# Recognition of a Response Regulator by a Helical Minibinder

A tyrosine, with its broad aromatic face and hydrogen-bonding hydroxyl, stands on a helix in the binding site of this target, a DNA-binding response regulator from the Terrabacteria group. Around it lie aliphatic side chains, basic residues and polar loops.

The target sequence: MLNPPLMPLEIKILNQLAQGYTQLKIAKDLNMTYNQCIGITKNLRKKFKAENTTVCVVRAYNQGFIK

The starting minibinder, of 87 residues: SSSEARAVALTKELYESMSRAEKIEFLRFLEDHVGESPEEFGRLMRERYGGTEEEERLYAGAHKEVLNMVASKLEAEEAAEEAAASQ

Modelled complex:
């Protein structure tokens, strides 16, 4: 399955995950609820066919979505 | 359930033994594996933090409960530190 384009918010979340932040902190920094952040990240894992968030970030990097 | 309560109690003991840095890494680990099978989560918990086969099975049934408890405790500790720093 091809990955669809990512929204700017999704790219921001992936970049912060790559920096080692918890989703608890990411949610606060981006003014969303913890459950919203968990949900967005879960959807990102589906888009990248990733078993966990670390694999998701690595795949996003390898496919050129983040630096 | 009694099984979920035991898993939460075990996790609380583990959490209380951790430094702040370790607590942050623990929460990252729990968040990182959201959506994995219960069996895989239990196995990863035991692999990383030790325990018995019974404890592995308890964790397997309680990922969400453990995640919510750890996130809530860390958030409360951070809020308390912020309040103290503003004194």

All structures and binding outcomes here are computed predictions, not measurements. Each mutant is made from the best binder so far, called the parent, and compared with it.

## 1. K64F

Lys64, in the binder's fourth helix, makes no lasting contact with the target. With K64F in place, predicted binding rises. The phenylalanine finds no regular partner either, so the contacts do not explain the gain. This mutant becomes the parent.

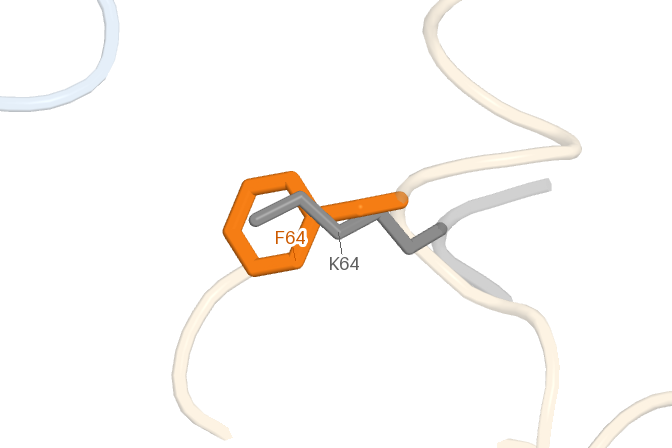
K64F, with the old side chain gray and the new one orange; target residues, blue in close-ups, are too distant to appear here. Dashes in these pictures mark polar contacts in a single prediction; the text follows the consensus of the predictions, so the two can differ.

## 2. A71K and E75K

In the fourth helix, Ala71 rests against the target's Tyr34, and Glu75 against its Leu24. For the A71K/E75K mutant, predicted affinity declines sharply. No reliable bound arrangement emerges. A long side chain might crowd the tyrosine, or the added positive charge might repel the target's Lys28, but the two replacements cannot be judged separately. Neither is kept.

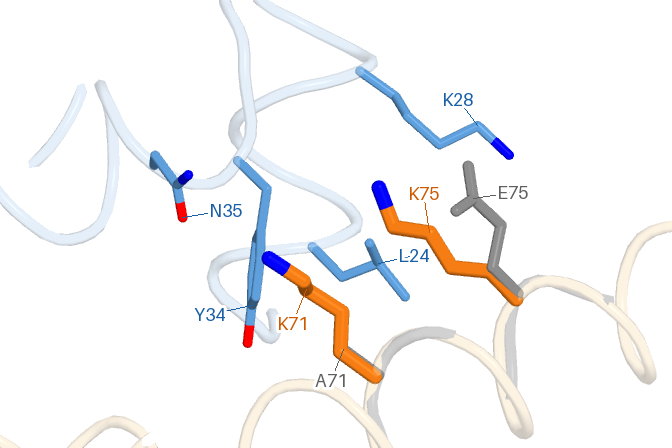
A71K and E75K, overlaid on the parent's pose, with target Leu24, Lys28, Tyr34 and Asn35.

## 3. E36S

Glu36, in the loop after the binder's second helix, only grazes the target's Glu51. The replacement under evaluation is E36S, and the mutant is predicted to bind more tightly than the parent. Serine lies at the fringe of target Arg45 and Glu51, while the binder's Asp32 gains a backbone-to-backbone hydrogen bond with target Thr53 and a hydrogen bond to Thr54. Removing a negative charge near Glu51 may let this region settle. E36S is carried forward.

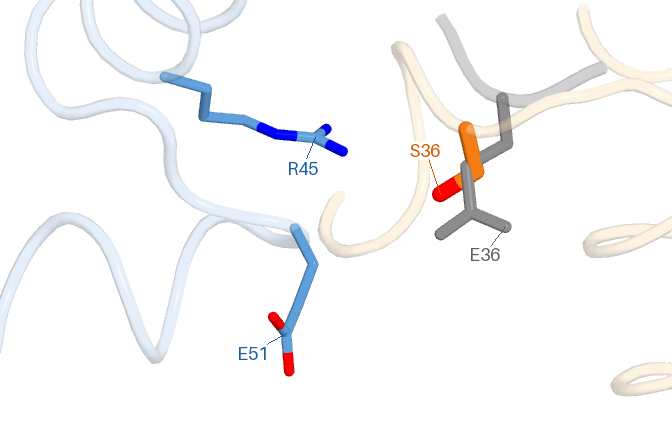
E36S beside target Arg45 and Glu51.

## 4. E31Q

Glu31, in the second helix, nestles among the target's Thr22, Gln23, Tyr34 and Ile38, hydrogen-bonding to the tyrosine and to the backbone of Gln23 and Leu24. With E31Q in place, modelled binding falls steeply. The binder can no longer be placed with confidence. Glutamine preserves size but loses the charge and exchanges an acceptor oxygen for a donor group, probably a poor match for backbone NH groups. Glutamate stays.

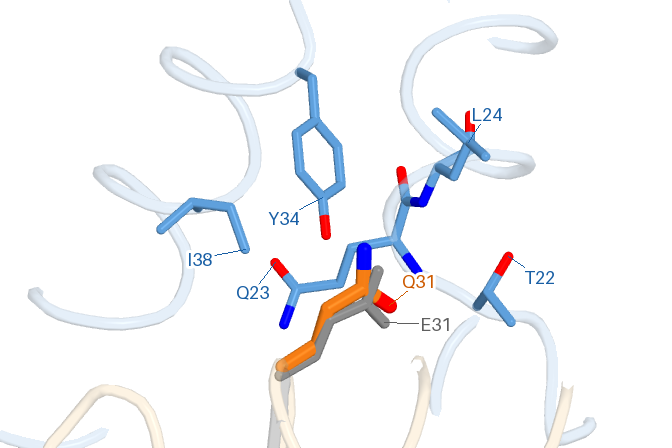
E31Q, overlaid on the parent's pose, among target Thr22, Gln23, Leu24, Tyr34 and Ile38.

## 5. D32S

The binder's next residue, Asp32, lies against target Asn52 and Thr53 and hydrogen-bonds with Thr53 and Thr54, largely through their backbone. For the D32S mutant, computed affinity declines greatly, and the docking becomes uncertain. Serine is presumably too short, and too weak an acceptor, to stand in for the carboxylate. The parent is retained.

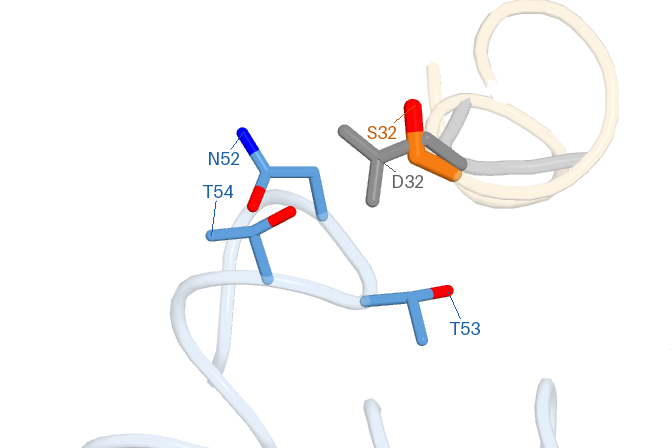
D32S, overlaid on the parent's pose, with target Asn52, Thr53 and Thr54.

## 6. S36A

The binder's loop residue Ser36 lightly brushes target Arg45 and Glu51. Here S36A is evaluated, and the result is a looser predicted binder than the parent. Alanine has no persistent target contact, and the binder's Glu31 loses its packing against target Ile38. Small size alone seems insufficient, and the hydroxyl may help shape or solvate the loop. Serine stays.

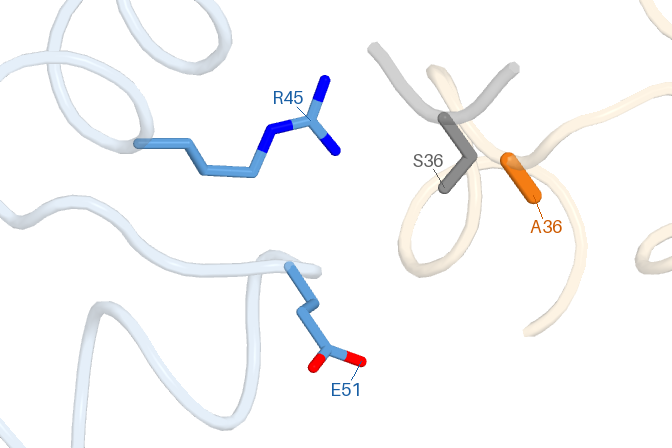
S36A near target Arg45 and Glu51.

## 7. A71S

Ala71 presents a methyl group from the fourth helix to the target's Tyr34. With A71S in place, predicted binding stays about level. Serine meets the same ring, suggesting that either small side chain fits and that the hydroxyl adds little. The parent keeps alanine.

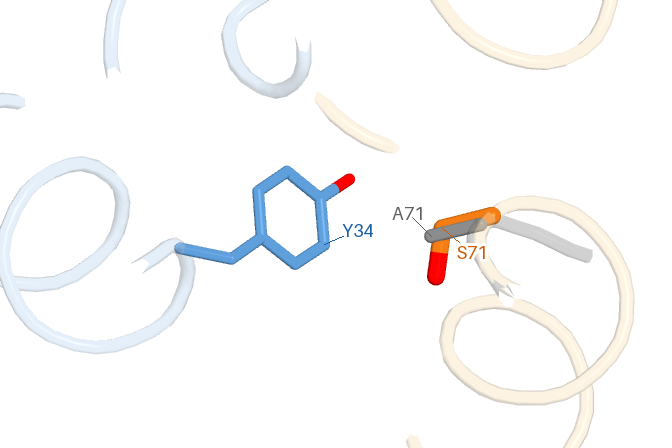
A71S beside target Tyr34.

## 8. R28Y and N68Y

Arg28, in the second helix, contacts target Gly20 and Thr22 and hydrogen-bonds to the glycine backbone. Asn68, in the fourth, skims target Tyr34 and Asn35. For the R28Y/N68Y mutant, predicted affinity declines steeply.

The binder shifts, its Tyr28 meeting target Leu17 and Thr53 while its Tyr68 finds no stable partner. Its Asp32 gains a salt bridge to target Arg45, but its Leu27 leaves target Leu24. Its Glu31 parts from target Thr22 and trades its bond to the Gln23 backbone for another to that residue. The new contacts apparently fail to repay those lost, and neither replacement is kept.

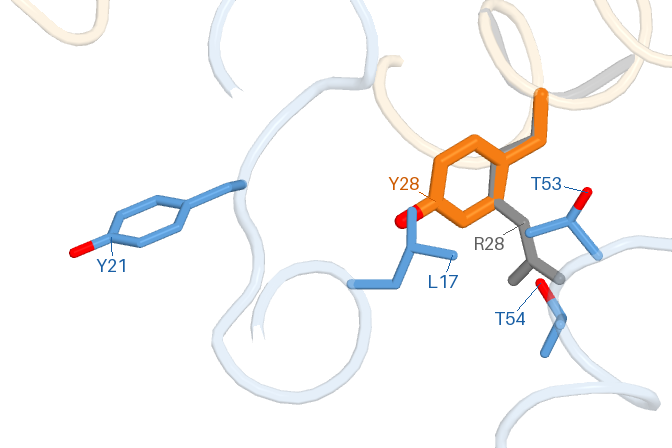
R28Y, with the parent overlaid on the new pose, near target Leu17, Tyr21, Thr53 and Thr54.

## 9. V34E

The binder's loop residue Val34 leans on target Ile38, and its backbone hydrogen-bonds to target Arg45. When V34E is evaluated, the mutant is predicted to bind more loosely than the parent. Glutamate still touches Ile38 but exchanges the backbone bond for a salt bridge with Arg45. Binder Leu74 gains contact with target Leu24, while binder Glu31 loses Ile38. The ion pair may not offset the cost of placing charge beside a hydrophobic residue. Valine stays.

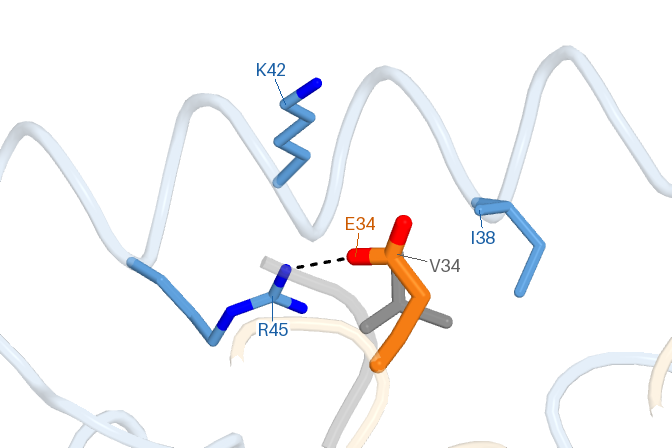
V34E with target Ile38, Lys42 and Arg45.

## 10. R28D

Arg28 reaches from the second helix to the target's Thr22 and the backbone of its Gly20. With R28D in place, computed binding falls. Aspartate scarcely reaches Thr22, and binder Leu27 loses that contact, although binder Glu75 gains a salt bridge to target Lys28. A short acid cannot donate a hydrogen bond to a backbone carbonyl, which likely contributes. Arginine is retained.

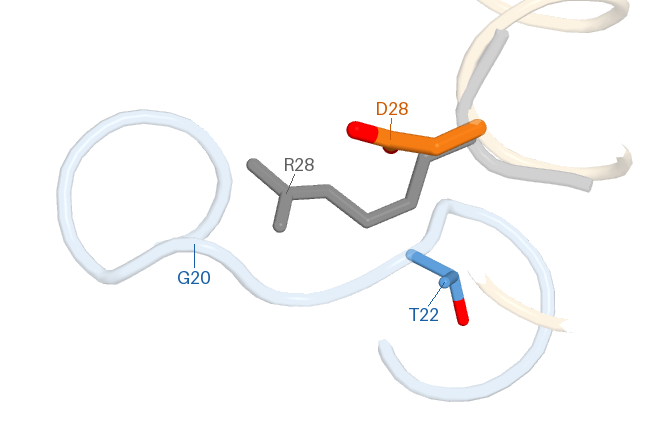
R28D beside target Gly20 and Thr22.

## 11. E75P

Glu75 lies against the target's Leu24 from within the fourth helix. For the E75P mutant, expected affinity declines greatly, and no convincing complex is found. Proline lacks the backbone NH that helical hydrogen bonding requires, so it may distort this face of the binder. The parent is unchanged.

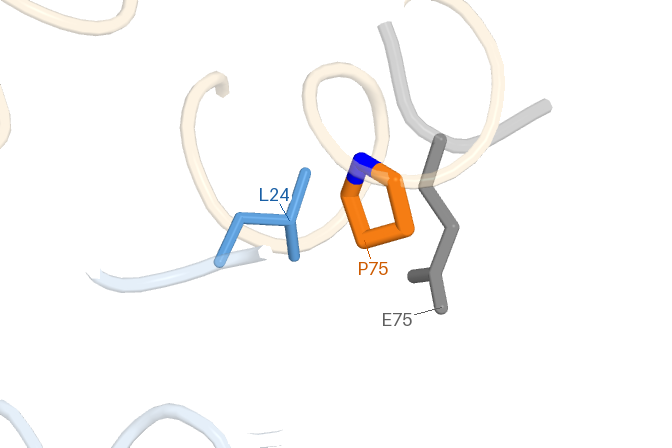
E75P, overlaid on the parent's pose, with target Leu24.

## 12. E82L

Glu82, near the end of the fourth helix, has no regular partner on the target. The replacement tested is E82L, and the mutant is predicted to bind about as tightly as the parent. Leucine is equally unengaged, as befits a position outside the interface. It is not adopted.

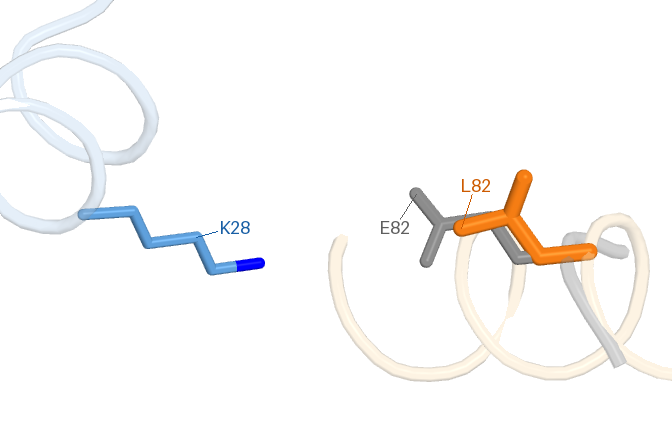
E82L with target Lys28.

## 13. L67R

Leu67, in the fourth helix, sits against the target's Tyr34. With L67R in place, modelled binding falls sharply. Arginine instead touches target Ile38 and hydrogen-bonds to Asn35, while binder Glu78 forms a salt bridge with target Lys28. These additions seem a poor exchange for hydrophobic cover on the tyrosine. Leucine stays.

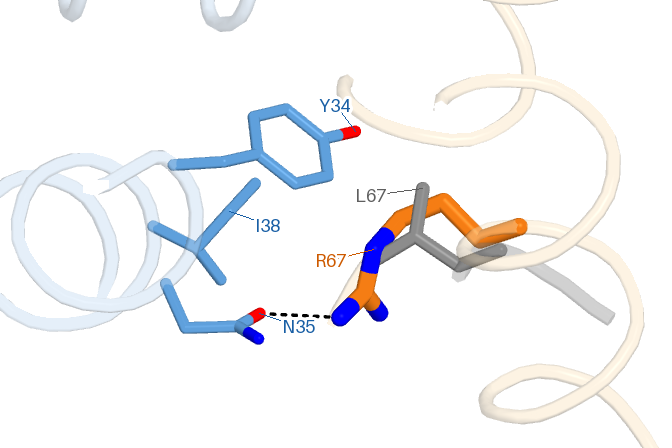
L67R among target Tyr34, Asn35 and Ile38.

## 14. G35D

The binder's loop residue Gly35 makes glancing contact with target Lys42 and Arg45. For the G35D mutant, predicted affinity declines greatly. Aspartate packs against Lys42 and forms a salt bridge with Arg45, but binder Asp32 loses its contact with target Asn52 and backbone hydrogen bonds involving Thr53 and Thr54. Glycine may permit a loop shape that keeps Asp32 seated, and it is retained.

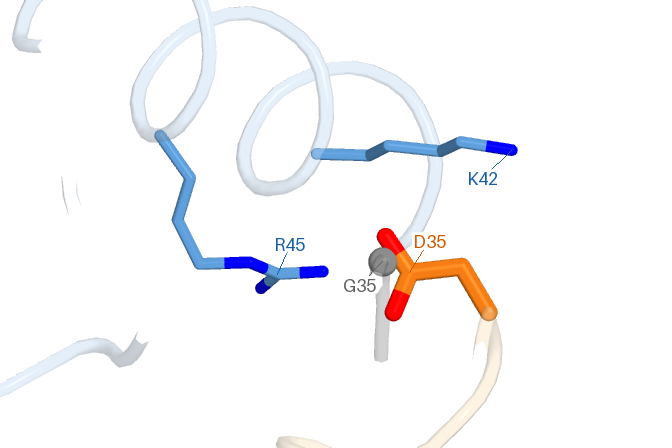
G35D beside target Lys42 and Arg45.

## 15. F64M and E75N

In the fourth helix, Phe64 now just reaches the target's Ile38, and Glu75 rests on its Leu24. F64M and E75N are evaluated together, and the result is a tighter predicted binder than the parent. Methionine remains marginal to Ile38. Asparagine keeps the Leu24 contact and hydrogen-bonds to target Lys28, which also gains a salt bridge from binder Glu78. Better pairing with the lysine is a plausible cause, though neither replacement is tested alone. Both are carried forward.

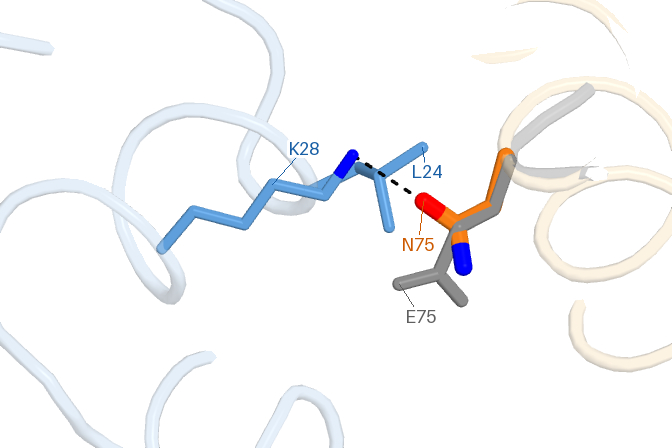
E75N with target Leu24 and Lys28.

## 16. L27A and D32L

In the second helix, Leu27 covers target Thr22 and Leu24, while Asp32 engages the target from Asn52 to Thr54. With L27A and D32L in place, predicted binding falls steeply, leaving no well-defined docking. Alanine offers less packing surface and leucine's side chain cannot hydrogen-bond, so either or both may be responsible. The pair is discarded.

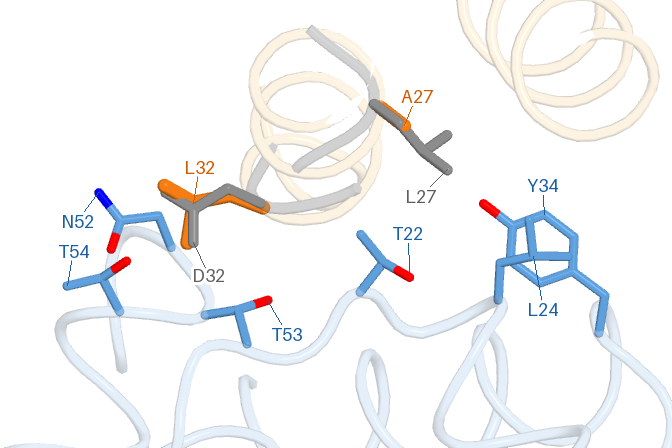
L27A and D32L, overlaid on the parent's pose, with target Thr22, Leu24, Tyr34 and Asn52 to Thr54.

## 17. L67I

In the present parent, Leu67 spans target Tyr34 and Ile38. For the L67I mutant, computed affinity declines. Isoleucine holds the tyrosine but loses Ile38. Binder Asp32 also stops packing against target Thr53, though binder Leu74 gains target Leu24. Branching nearer the backbone probably fits this surface less well. Leucine is retained.

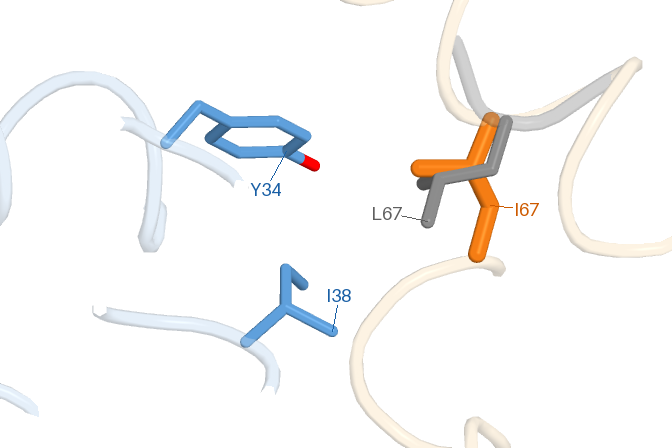
L67I beside target Tyr34 and Ile38.

## 18. E31T and S36Q

Binder Glu31 bonds to the target's Tyr34 and the backbone of its Gln23 and Leu24, whereas binder Ser36 only skirts target Arg45 and Glu51. When E31T and S36Q are evaluated, the mutant is predicted to bind far more loosely than the parent. Its placement is unresolved. Threonine probably cannot reach glutamate's partners, although the loop replacement may also contribute. Neither is kept.

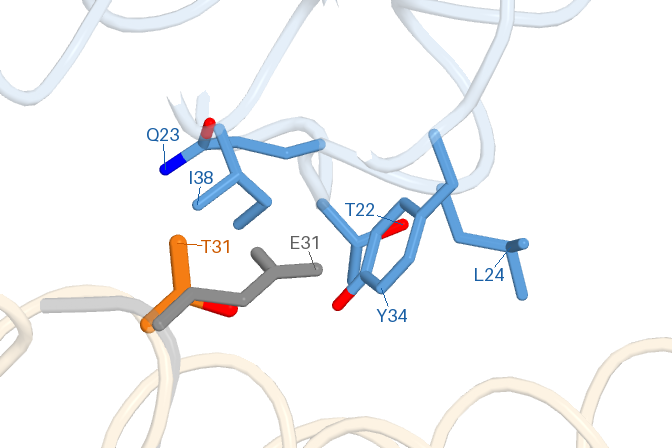
E31T, overlaid on the parent's pose, among target Thr22, Gln23, Leu24, Tyr34 and Ile38.

## 19. E31Y

Glu31 extends from the second helix into the niche lined by target Thr22, Gln23, Tyr34 and Ile38. With E31Y in place, modelled binding falls sharply, and no dependable complex results. A bulky, neutral phenol seems unable to reproduce the carboxylate's hydrogen bonds. The parent stands.

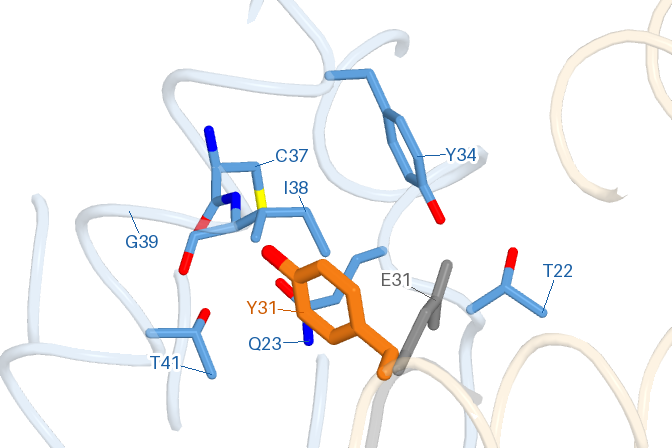
E31Y, overlaid on the parent's pose, with target residues including Thr22, Gln23, Tyr34 and Ile38.

## What the target asks of a binder

The best design is mutant 15, which differs from the start by E36S, K64M (by way of phenylalanine) and E75N. It is predicted to bind far better than the starting design, through a confidently modelled interface.

Its sequence: SSSEARAVALTKELYESMSRAEKIEFLRFLEDHVGSSPEEFGRLMRERYGGTEEEERLYAGAHMEVLNMVASKLNAEEAAEEAAASQ

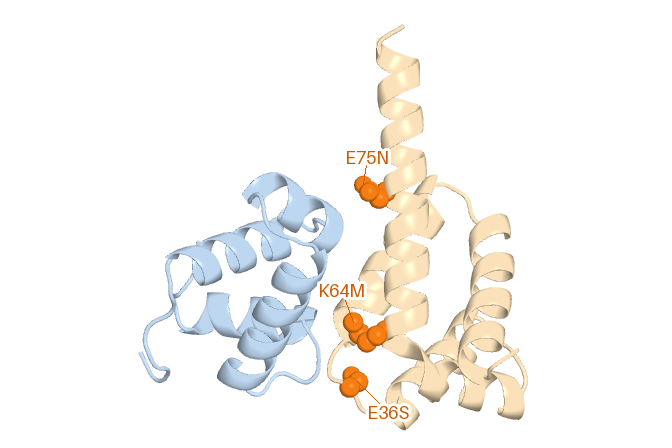
The final complex, with the target pale blue, the binder pale orange and side chains that differ from the start as orange spheres.

The predictions favor acidic anchors on the binder's second helix: Glu31 for the target's Tyr34 and the backbone of Gln23 and Leu24, and Asp32 for the target's Asn52 to Thr54. Beside them, a long hydrogen-bond donor, Arg28, suits the target's Gly20 loop. Binder Leu27 supplies hydrophobic packing, though its contribution is never isolated.

In the binder's loop, they favor hydrophobic Val34, flexible Gly35 and small, polar Ser36. On the fourth helix, they favor Leu67 and a small residue at 71 against the target's tyrosine. Met64 and Asn75 are supported as a pair, with Asn75 and Glu78 offering polar partners to the target's Lys28.

The changes to avoid are loss of either anchoring carboxylate, acids at binder positions 28, 34 or 35, arginine or isoleucine at 67, proline at 75, paired lysines at 71 and 75, and paired tyrosines at 28 and 68. In these models, a new salt bridge does not make up for disturbing the packing and backbone hydrogen bonds already in place.